The target is Cap5G, a bacterial UDP-N-acetylglucosamine 2-epimerase involved in capsular polysaccharide synthesis, and the binder is a nanobody.

Target sequence: MEKLKLMTIVGTRPEIIRLSSTIKACDQYFNQILVHTGQNYDYTLNQIFFDDLELRQPDHYLEAVGSNLGETMGNIIAKTYDVLLREQPDALLILVIQIVV

Starting nanobody: QVQLVESGGGLVQAGGSLRLSCAASGSDLIYDIMGWYRQAPGKERELVAAIALHGSTVYADSVKGRFTISRDNAKNTVYLQMNSLKPEDTAVYYCNFILFYYDGGYYGEESYWGKGTPVTVSS

Structure prediction before any mutation:
Amino acid sequence: MEKLKLMTIVGTRPEIIRLSSTIKACDQYFNQILVHTGQNYDYTLNQIFFDDLELRQPDHYLEAVGSNLGETMGNIIAKTYDVLLREQPDALLILVIQIVV
Amino acid sequence: QVQLVESGGGLVQAGGSLRLSCAASGSDLIYDIMGWYRQAPGKERELVAAIALHGSTVYADSVKGRFTISRDNAKNTVYLQMNSLKPEDTAVYYCNFILFYYDGGYYGEESYWGKGTPVTVSS
Repeated sequence: MEKLKLMTIVGTRPEIIRLSSTIKACDQYFNQILVHTGQNYDYTLNQIFFDDLELRQPDHYLEAVGSNLGETMGNIIAKTYDVLLREQPDALLILVIQIVV
Repeated sequence: QVQLVESGGGLVQAGGSLRLSCAASGSDLIYDIMGWYRQAPGKERELVAAIALHGSTVYADSVKGRFTISRDNAKNTVYLQMNSLKPEDTAVYYCNFILFYYDGGYYGEESYWGKGTPVTVSS
């Protein structure tokens, strides 16, 4: 029986930390596509987080950060749609994006 | 509230060594990233090294093999062992601690900086 194709979207360091065990488990049980929205500006420090959590690199980086939160949300939606058309997953796992006021 | 206290800087001859320390006071939190940056006169501040909670590290290319970062979580302290020092390592060195948090539906990062400790490497 072929595994379901799951697309998982993460964007912030706290999301990655909190979901790290879930992401690893999903790699065992699904054909998981890992997508990073690009919300963290310091890519060097982002790499050590993945290493520290023993996570594999994302399959896609969206580079969705805009000039404000609304533009970033719009970019995430638009670029995710493009990836959805290409990958056609069976299911989607999304953590709600944190808003800092 | 949280104050970062740097020590270990000073004047050293080329080829020498220094050990920088930076400790947090006013908090018993364990910080997610601890790191060192440096800024030479007329240059932008640059990352020297960083260490994550479970020990993963990154170094600037210019210091790989010469500098070693470590942390002691029980003391909220980060260390930078600087060996084989060169005149181009002359800068003010700043420690930086980063805490990730979740507070009632808000996720964020808090970044704390030390005041800097000058390092001068003479030829």

The site is mostly helical. One stretch of the target supplies Arg13, Pro14, Ile17 and Arg18, another supplies Thr44, Leu45, Ile48, Phe49, Asp51, Asp52 and Leu53, and a loop adds Gln98. Numbering is sequential along each chain, not by an antibody scheme, and replacements always refer to the binder. All structures and effects here come from comparing computed models of the complex, not from measurement. The starting nanobody, which the calculation cannot place reliably on the target, is the first baseline.

A52P+Y107L+G108L is predicted to impair binding. It puts a rigid proline in CDR2 and leucines in CDR3, but neither it nor the baseline docks convincingly, so contacts cannot explain the result.

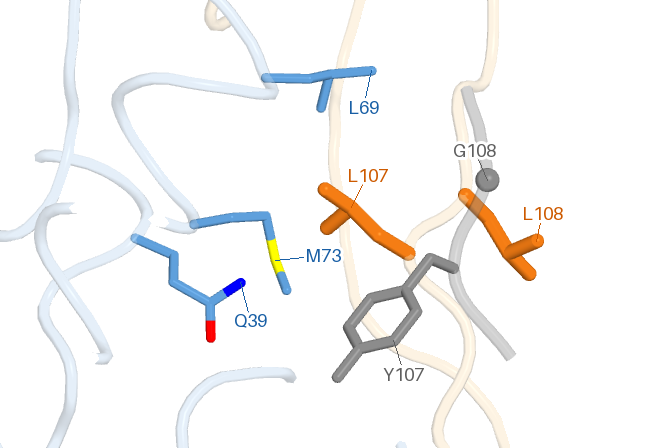
Y107L and G108L near target Gln39, Leu69 and Met73, with the old binder laid onto the new pose; old side chains are gray, new ones orange and target residues blue. The close-ups each come from a single predicted structure, whose polar contacts are dashed; the text follows the consensus of the predictions, so the two can differ.

H54Y+V58D+Y107W is disfavored by the calculation. Larger aromatics in CDR2 and CDR3, together with a new negative charge, leave the binder's position uncertain.

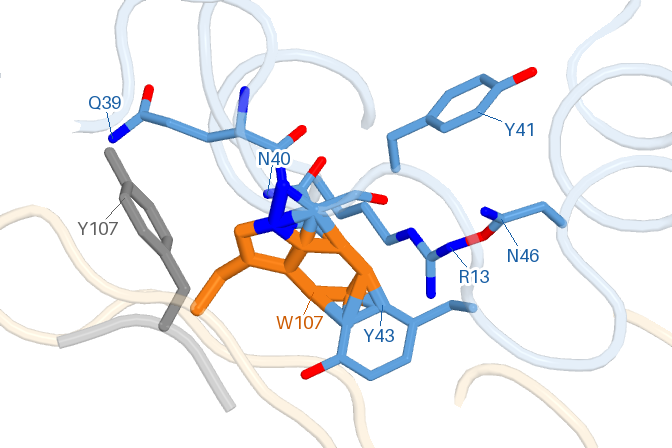
Y107W near target Arg13, Tyr41 and Tyr43, with the old binder laid onto the new pose.

With S56N+Y106M, computed binding goes down. An amide replaces a hydroxyl in CDR2 and a flexible chain replaces a ring in CDR3, with no dependable interface to interpret.

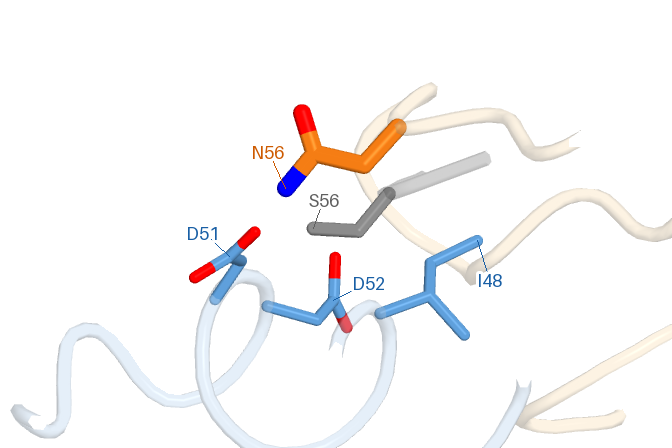
S56N with target Ile48, Asp51 and Asp52.

S56K+Y107S+E109W is predicted to destabilize the complex. The binder becomes more positive and its aromatic bulk moves along CDR3, but its placement stays unresolved.

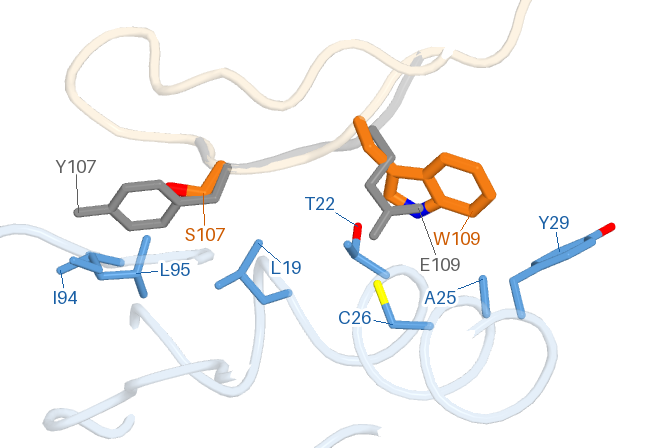
Y107S and E109W near target Leu19, Tyr29 and Ile94, with the old binder laid onto the new pose.

The calculation disfavors A52L+T57N+Y107L. Enlarging two CDR2 side chains and removing a CDR3 ring yields no trustworthy model, so the cause is unclear and the starting sequence remains the baseline.

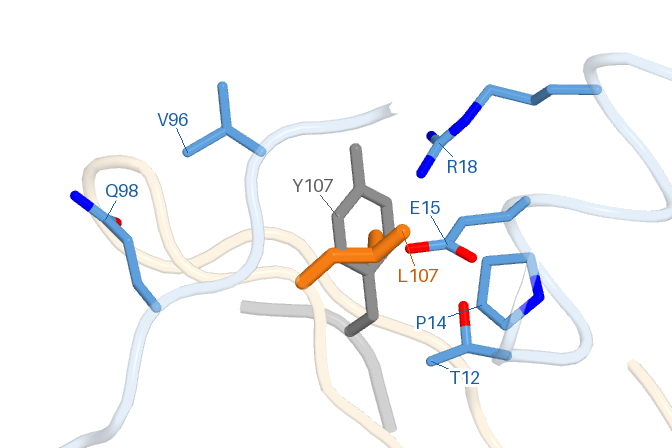
Y107L with target Pro14, Arg18 and Gln98.

H54R+V58A+F100I is predicted to improve binding. The nanobody now takes up a defined position. In CDR2, Arg54 forms a salt bridge and a backbone hydrogen bond with target Asp52, while Ala58 grazes target Thr44 and Ile48. In CDR3, Ile100 rests against target Arg13, Pro14, Ile17 and Phe49. A polar anchor paired with a hydrophobic one plausibly explains the gain, though no single replacement can be credited. All three carry forward into the new baseline.

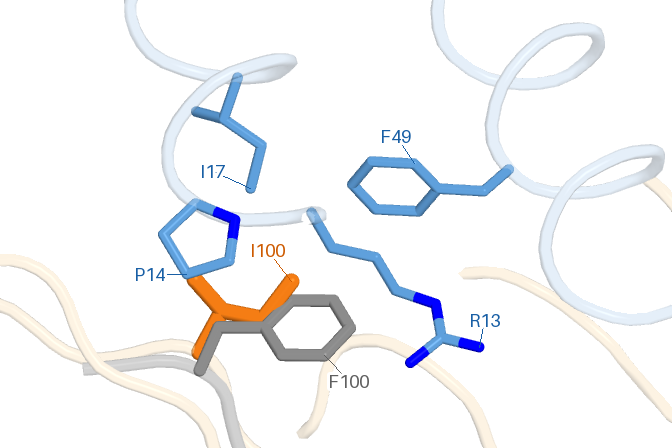
F100I with target Arg13, Pro14, Ile17 and Phe49.

S56T+Y106R leaves computed binding essentially unchanged. Like serine, Thr56 hydrogen-bonds to target Asp52, although it loses the bond to that residue's backbone and trades contact with target Asp51 for Ile48. Arg106 gives up the tyrosine's contact with target Gln98, suggesting that this contact matters little. The baseline stays.

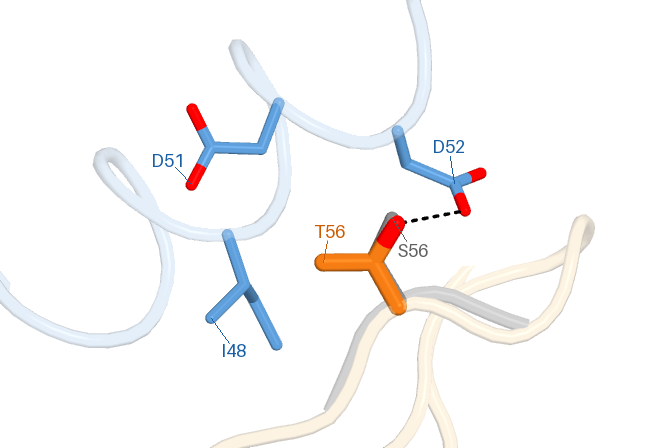
S56T with target Ile48, Asp51 and Asp52.

G55N+A58Q+I98R is predicted to destabilize the complex severely, and the binder no longer docks reliably. In the baseline, Gly55 bonds through its backbone to target Asp52, and Ile98 lies at the edge of target Arg13 and Leu45. Asparagine may strain the CDR2 turn, or the new arginine may repel target Arg13.

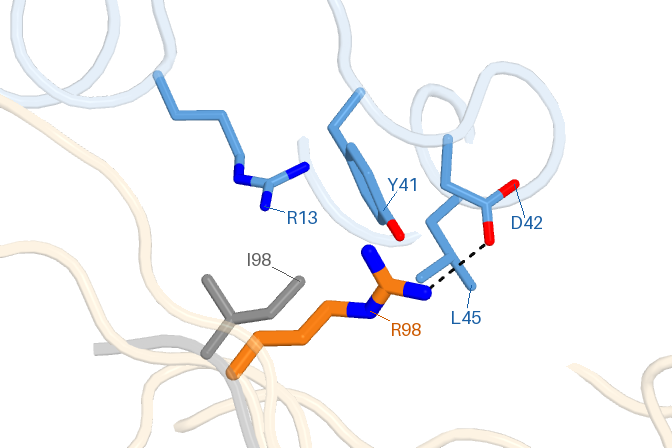
I98R with target Arg13, Tyr41, Asp42 and Leu45.

Computed binding goes up with D32S+L53Q. Ser32 in CDR1 drops the aspartate's faint contact with target Ile17, and Gln53 retains the backbone hydrogen bond to target Asp52. The main change is next door, where binder Tyr31 now lies against target Ile17 and Phe49 and hydrogen-bonds to Asp52. Removing a charge beside this hydrophobic surface may let the ring settle, although the two replacements are not separated. This becomes the baseline.

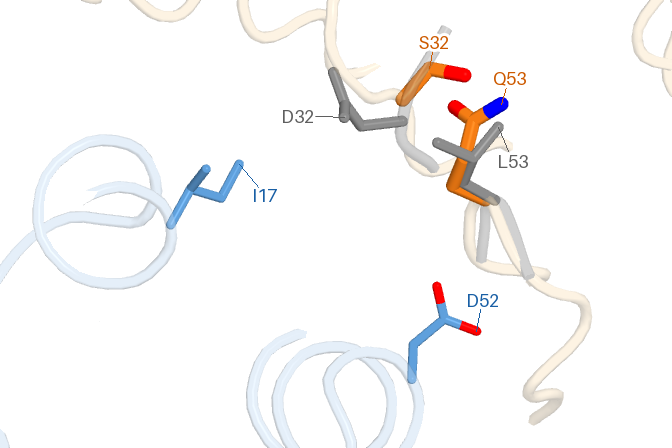
L53Q and D32S with target Ile17 and Asp52.

A50Y+R54Y+S56K is predicted to impair binding. Tyr50 gains packing against target Leu45, as do binder Ile33 and Ile98. However, Tyr54 and Lys56 keep their backbone bonds to target Asp52 while losing the side-chain ones. Binder Tyr31 also packs less against target Asp52, and Ile33 leaves target Arg13. The added hydrophobic contact apparently cannot make up for these losses.

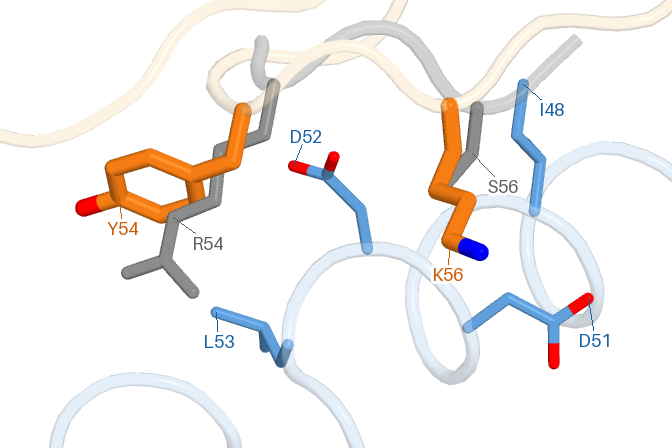
S56K and R54Y with target Ile48, Asp51, Asp52 and Leu53.

S56L+I100M is strongly disfavored by the calculation, which can no longer settle on a placement. Leucine lacks the hydroxyl that Ser56 offers target Asp52, and methionine replaces the compact, branched Ile100 against target Arg13, Pro14 and Ile17. Both anchors change at once, so either could be responsible.

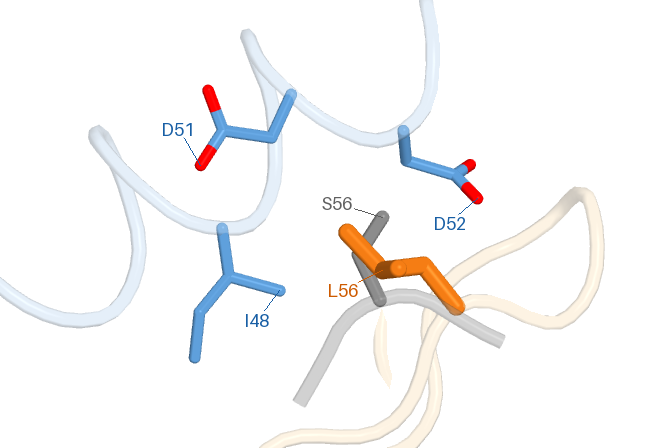
S56L with target Ile48, Asp51 and Asp52.

L29A+S56D+L99G is predicted to stabilize the complex. Positions 29 and 99 make no lasting target contact before or after. Asp56 keeps the backbone bond to target Asp52 and the bond to its main chain, but brings a negative charge close to target Asp51 and Asp52, and binder Ile33 loses touch with target Arg13. These contacts do not explain the gain, which may come from altered loop shape. The variant becomes the baseline.

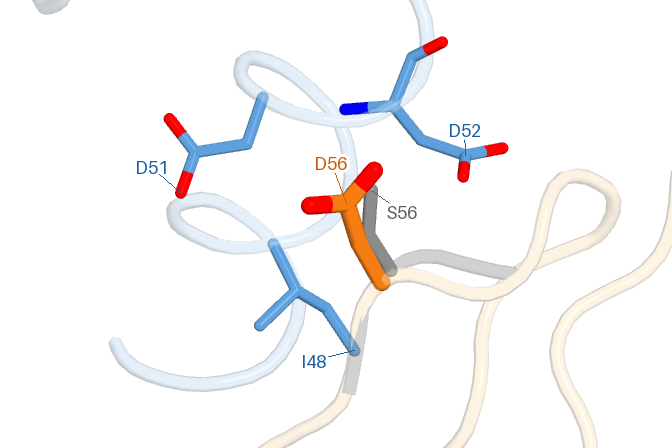
S56D with target Ile48, Asp51 and Asp52.

With D56K+A58Q+I98V, computed binding goes down. Lys56 removes the like-charge pairing but loses the bond to the backbone of target Asp52. Gln58 bonds to the backbone of target Thr44 and leans on Ile48, Val98 stays peripheral, and binder Ile33, Tyr37 and Leu47 gain packing around target Thr44 and Leu45. At position 56, a short hydrogen-bonding side chain may matter more than complementary charge.

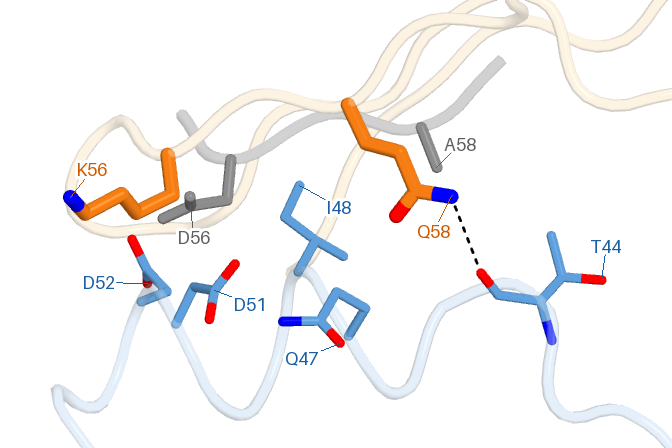
D56K and A58Q with target Thr44, Ile48, Asp51 and Asp52.

Q53D+G99L+I100L is predicted to impair binding sharply. Asp53 places another negative charge beside target Asp52, and the backbone bonds to that residue from binder positions 53, 55 and 56 disappear. Leu100 keeps most of the isoleucine's contacts but misses target Pro14, while Leu99 stays off the interface. Disruption of the CDR2 bonds is the likeliest cause.

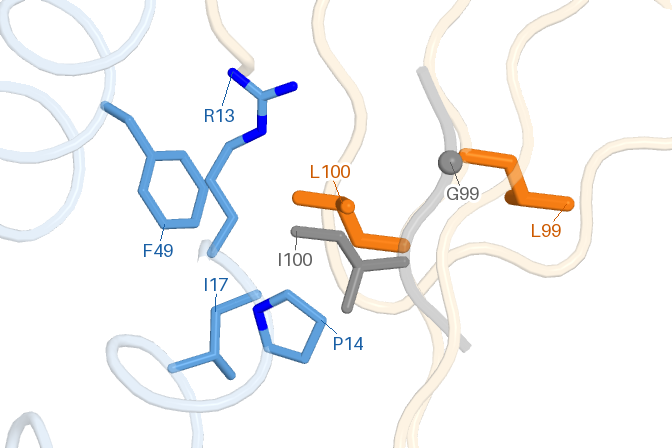
I100L and G99L with target Arg13, Pro14, Ile17 and Phe49.

The calculation heavily disfavors Y31P+A58T. Proline surrenders the tyrosine's packing against target Ile17, Phe49 and Asp52, along with its hydrogen bond. Thr58 sits more snugly against target Thr44 and Ile48, binder Ile33 reaches target Leu45, and Glu109 moves against target Arg13. These gains evidently fall short, which points to Tyr31 as an important contact.

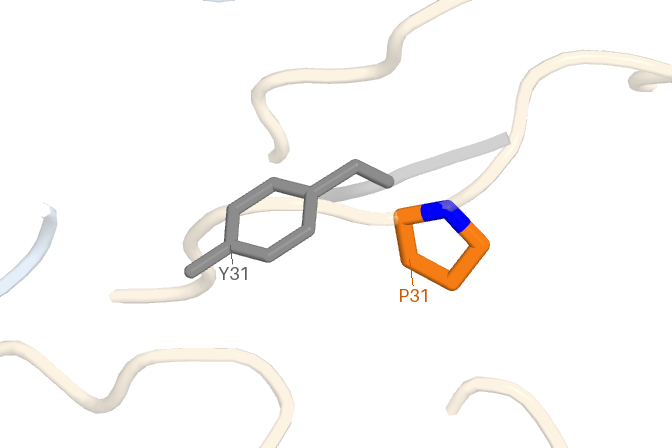
Y31P, with the old binder laid onto the new pose and no target residue close enough to draw.

Computed binding falls steeply with Y31H+I100R+Y107R, and no credible arrangement remains. The baseline's Tyr31, Ile100 and Tyr107 all meet target Ile17, with Tyr107 also covering Pro14 and Arg18. The replacements make this cluster more polar and probably bring positive charge up against target Arg13 and Arg18.

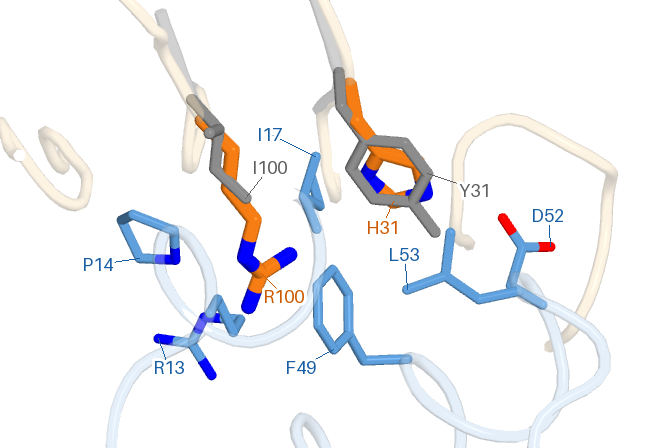
I100R and Y31H near target Arg13, Ile17, Phe49 and Asp52, with the variant laid onto the earlier design's pose.

D56T+Y106H+Y107F has no appreciable effect on predicted binding. Thr56 hydrogen-bonds to target Asp52 without the charge clash, while His106 loses both packing and a hydrogen bond with target Gln98. Phe107 preserves the contacts with target Pro14, Ile17 and Arg18, suggesting that the ring matters more than the hydroxyl. The baseline is retained.

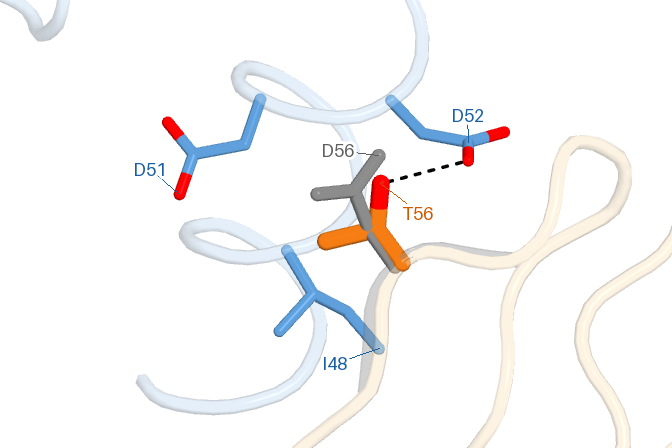
D56T with target Ile48, Asp51 and Asp52.

A50Q+A58L+E109Q is predicted to destabilize the complex greatly. Gln109 reduces the salt bridge with target Arg13 to a hydrogen bond and leaves target Pro14. Gln50 and Leu58, though larger than alanine, only brush target Ile48. The binder shifts: Arg54 reaches target Leu53, but Ile33 parts from target Phe49, Leu47 from target Thr44, and Asp56 from its bond to the backbone of target Asp52. Lost charge pairing and added bulk may both contribute.

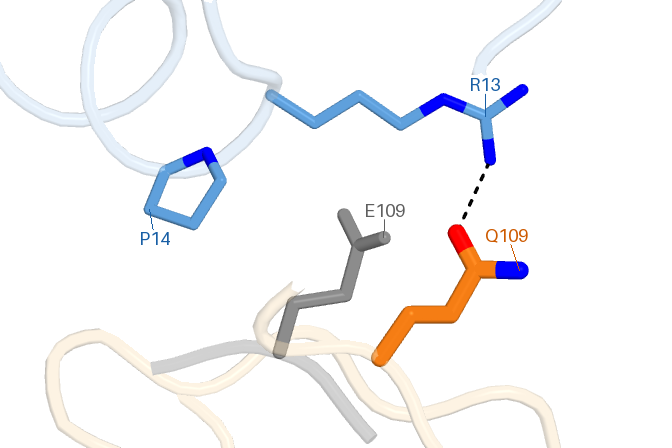
E109Q with target Arg13 and Pro14.

I100Q+Y106T lowers computed binding by a wide margin. Gln100 holds only target Pro14, losing Arg13, Ile17 and Phe49, and Thr106 leaves target Gln98. Binder Tyr31 also loses its packing against target Ile17 and Phe49 and its bond to Asp52, despite small gains at binder Ile33 and Glu109. Since earlier variants tolerate losing the Gln98 contact, the polar side chain at position 100 is the more probable cause.

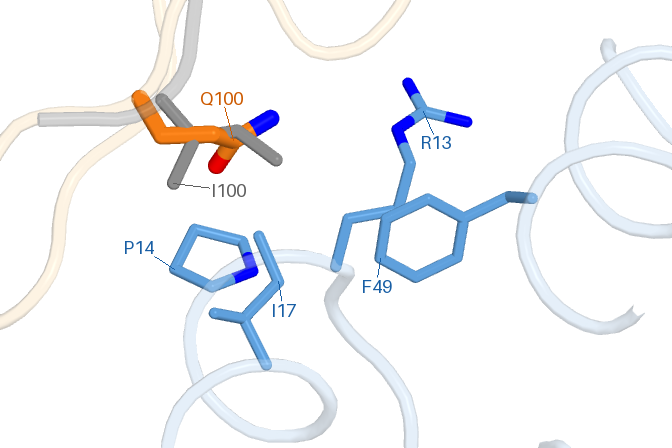
I100Q with target Arg13, Pro14, Ile17 and Phe49.

The best design is the standing baseline, L29A+D32S+L53Q+H54R+S56D+V58A+L99G+F100I. It is predicted to bind far better than the starting nanobody, although its modelled interface is only moderately confident.

Final sequence: QVQLVESGGGLVQAGGSLRLSCAASGSDAIYSIMGWYRQAPGKERELVAAIAQRGDTAYADSVKGRFTISRDNAKNTVYLQMNSLKPEDTAVYYCNFIGIYYDGGYYGEESYWGKGTPVTVSS

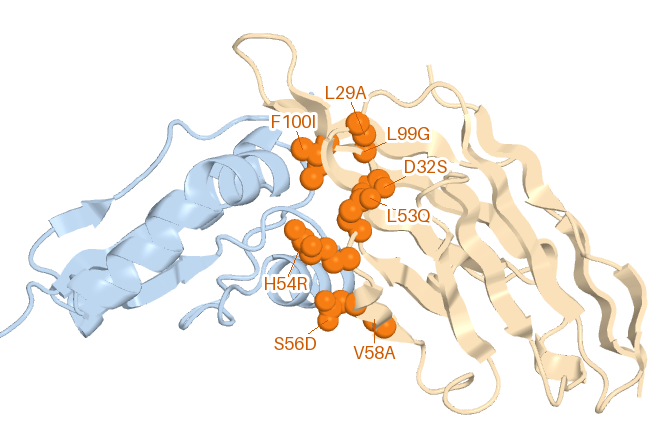
The final complex, with the target pale blue, the binder pale orange and side chains that differ from the start as orange spheres.

The predictions favor a binder that holds two neighboring features of this target. The first is target Asp52, which takes backbone hydrogen bonds from binder positions 53 to 56. The favored loop has glutamine at 53, arginine at 54, glycine at 55 and a short polar residue at 56, whether aspartate, serine or threonine. The second is the hydrophobic surface of target Pro14, Ile17 and Phe49. It suits isoleucine at binder position 100, an aromatic ring at 107 and a tyrosine at 31 that also reaches target Asp52. Binder Glu109 pairs with target Arg13 at the rim, while position 106 appears forgiving.

Because every variant combines replacements, the cautions are inferences. The predictions argue against polar or charged side chains at binder position 100, loss of Tyr31, an acid at 53, long side chains at 56, neutralizing Glu109 and enlarging the alanines at 50 and 58. Extra contact with target Thr44, Leu45 and Ile48 does not appear to compensate for disturbing either main anchor.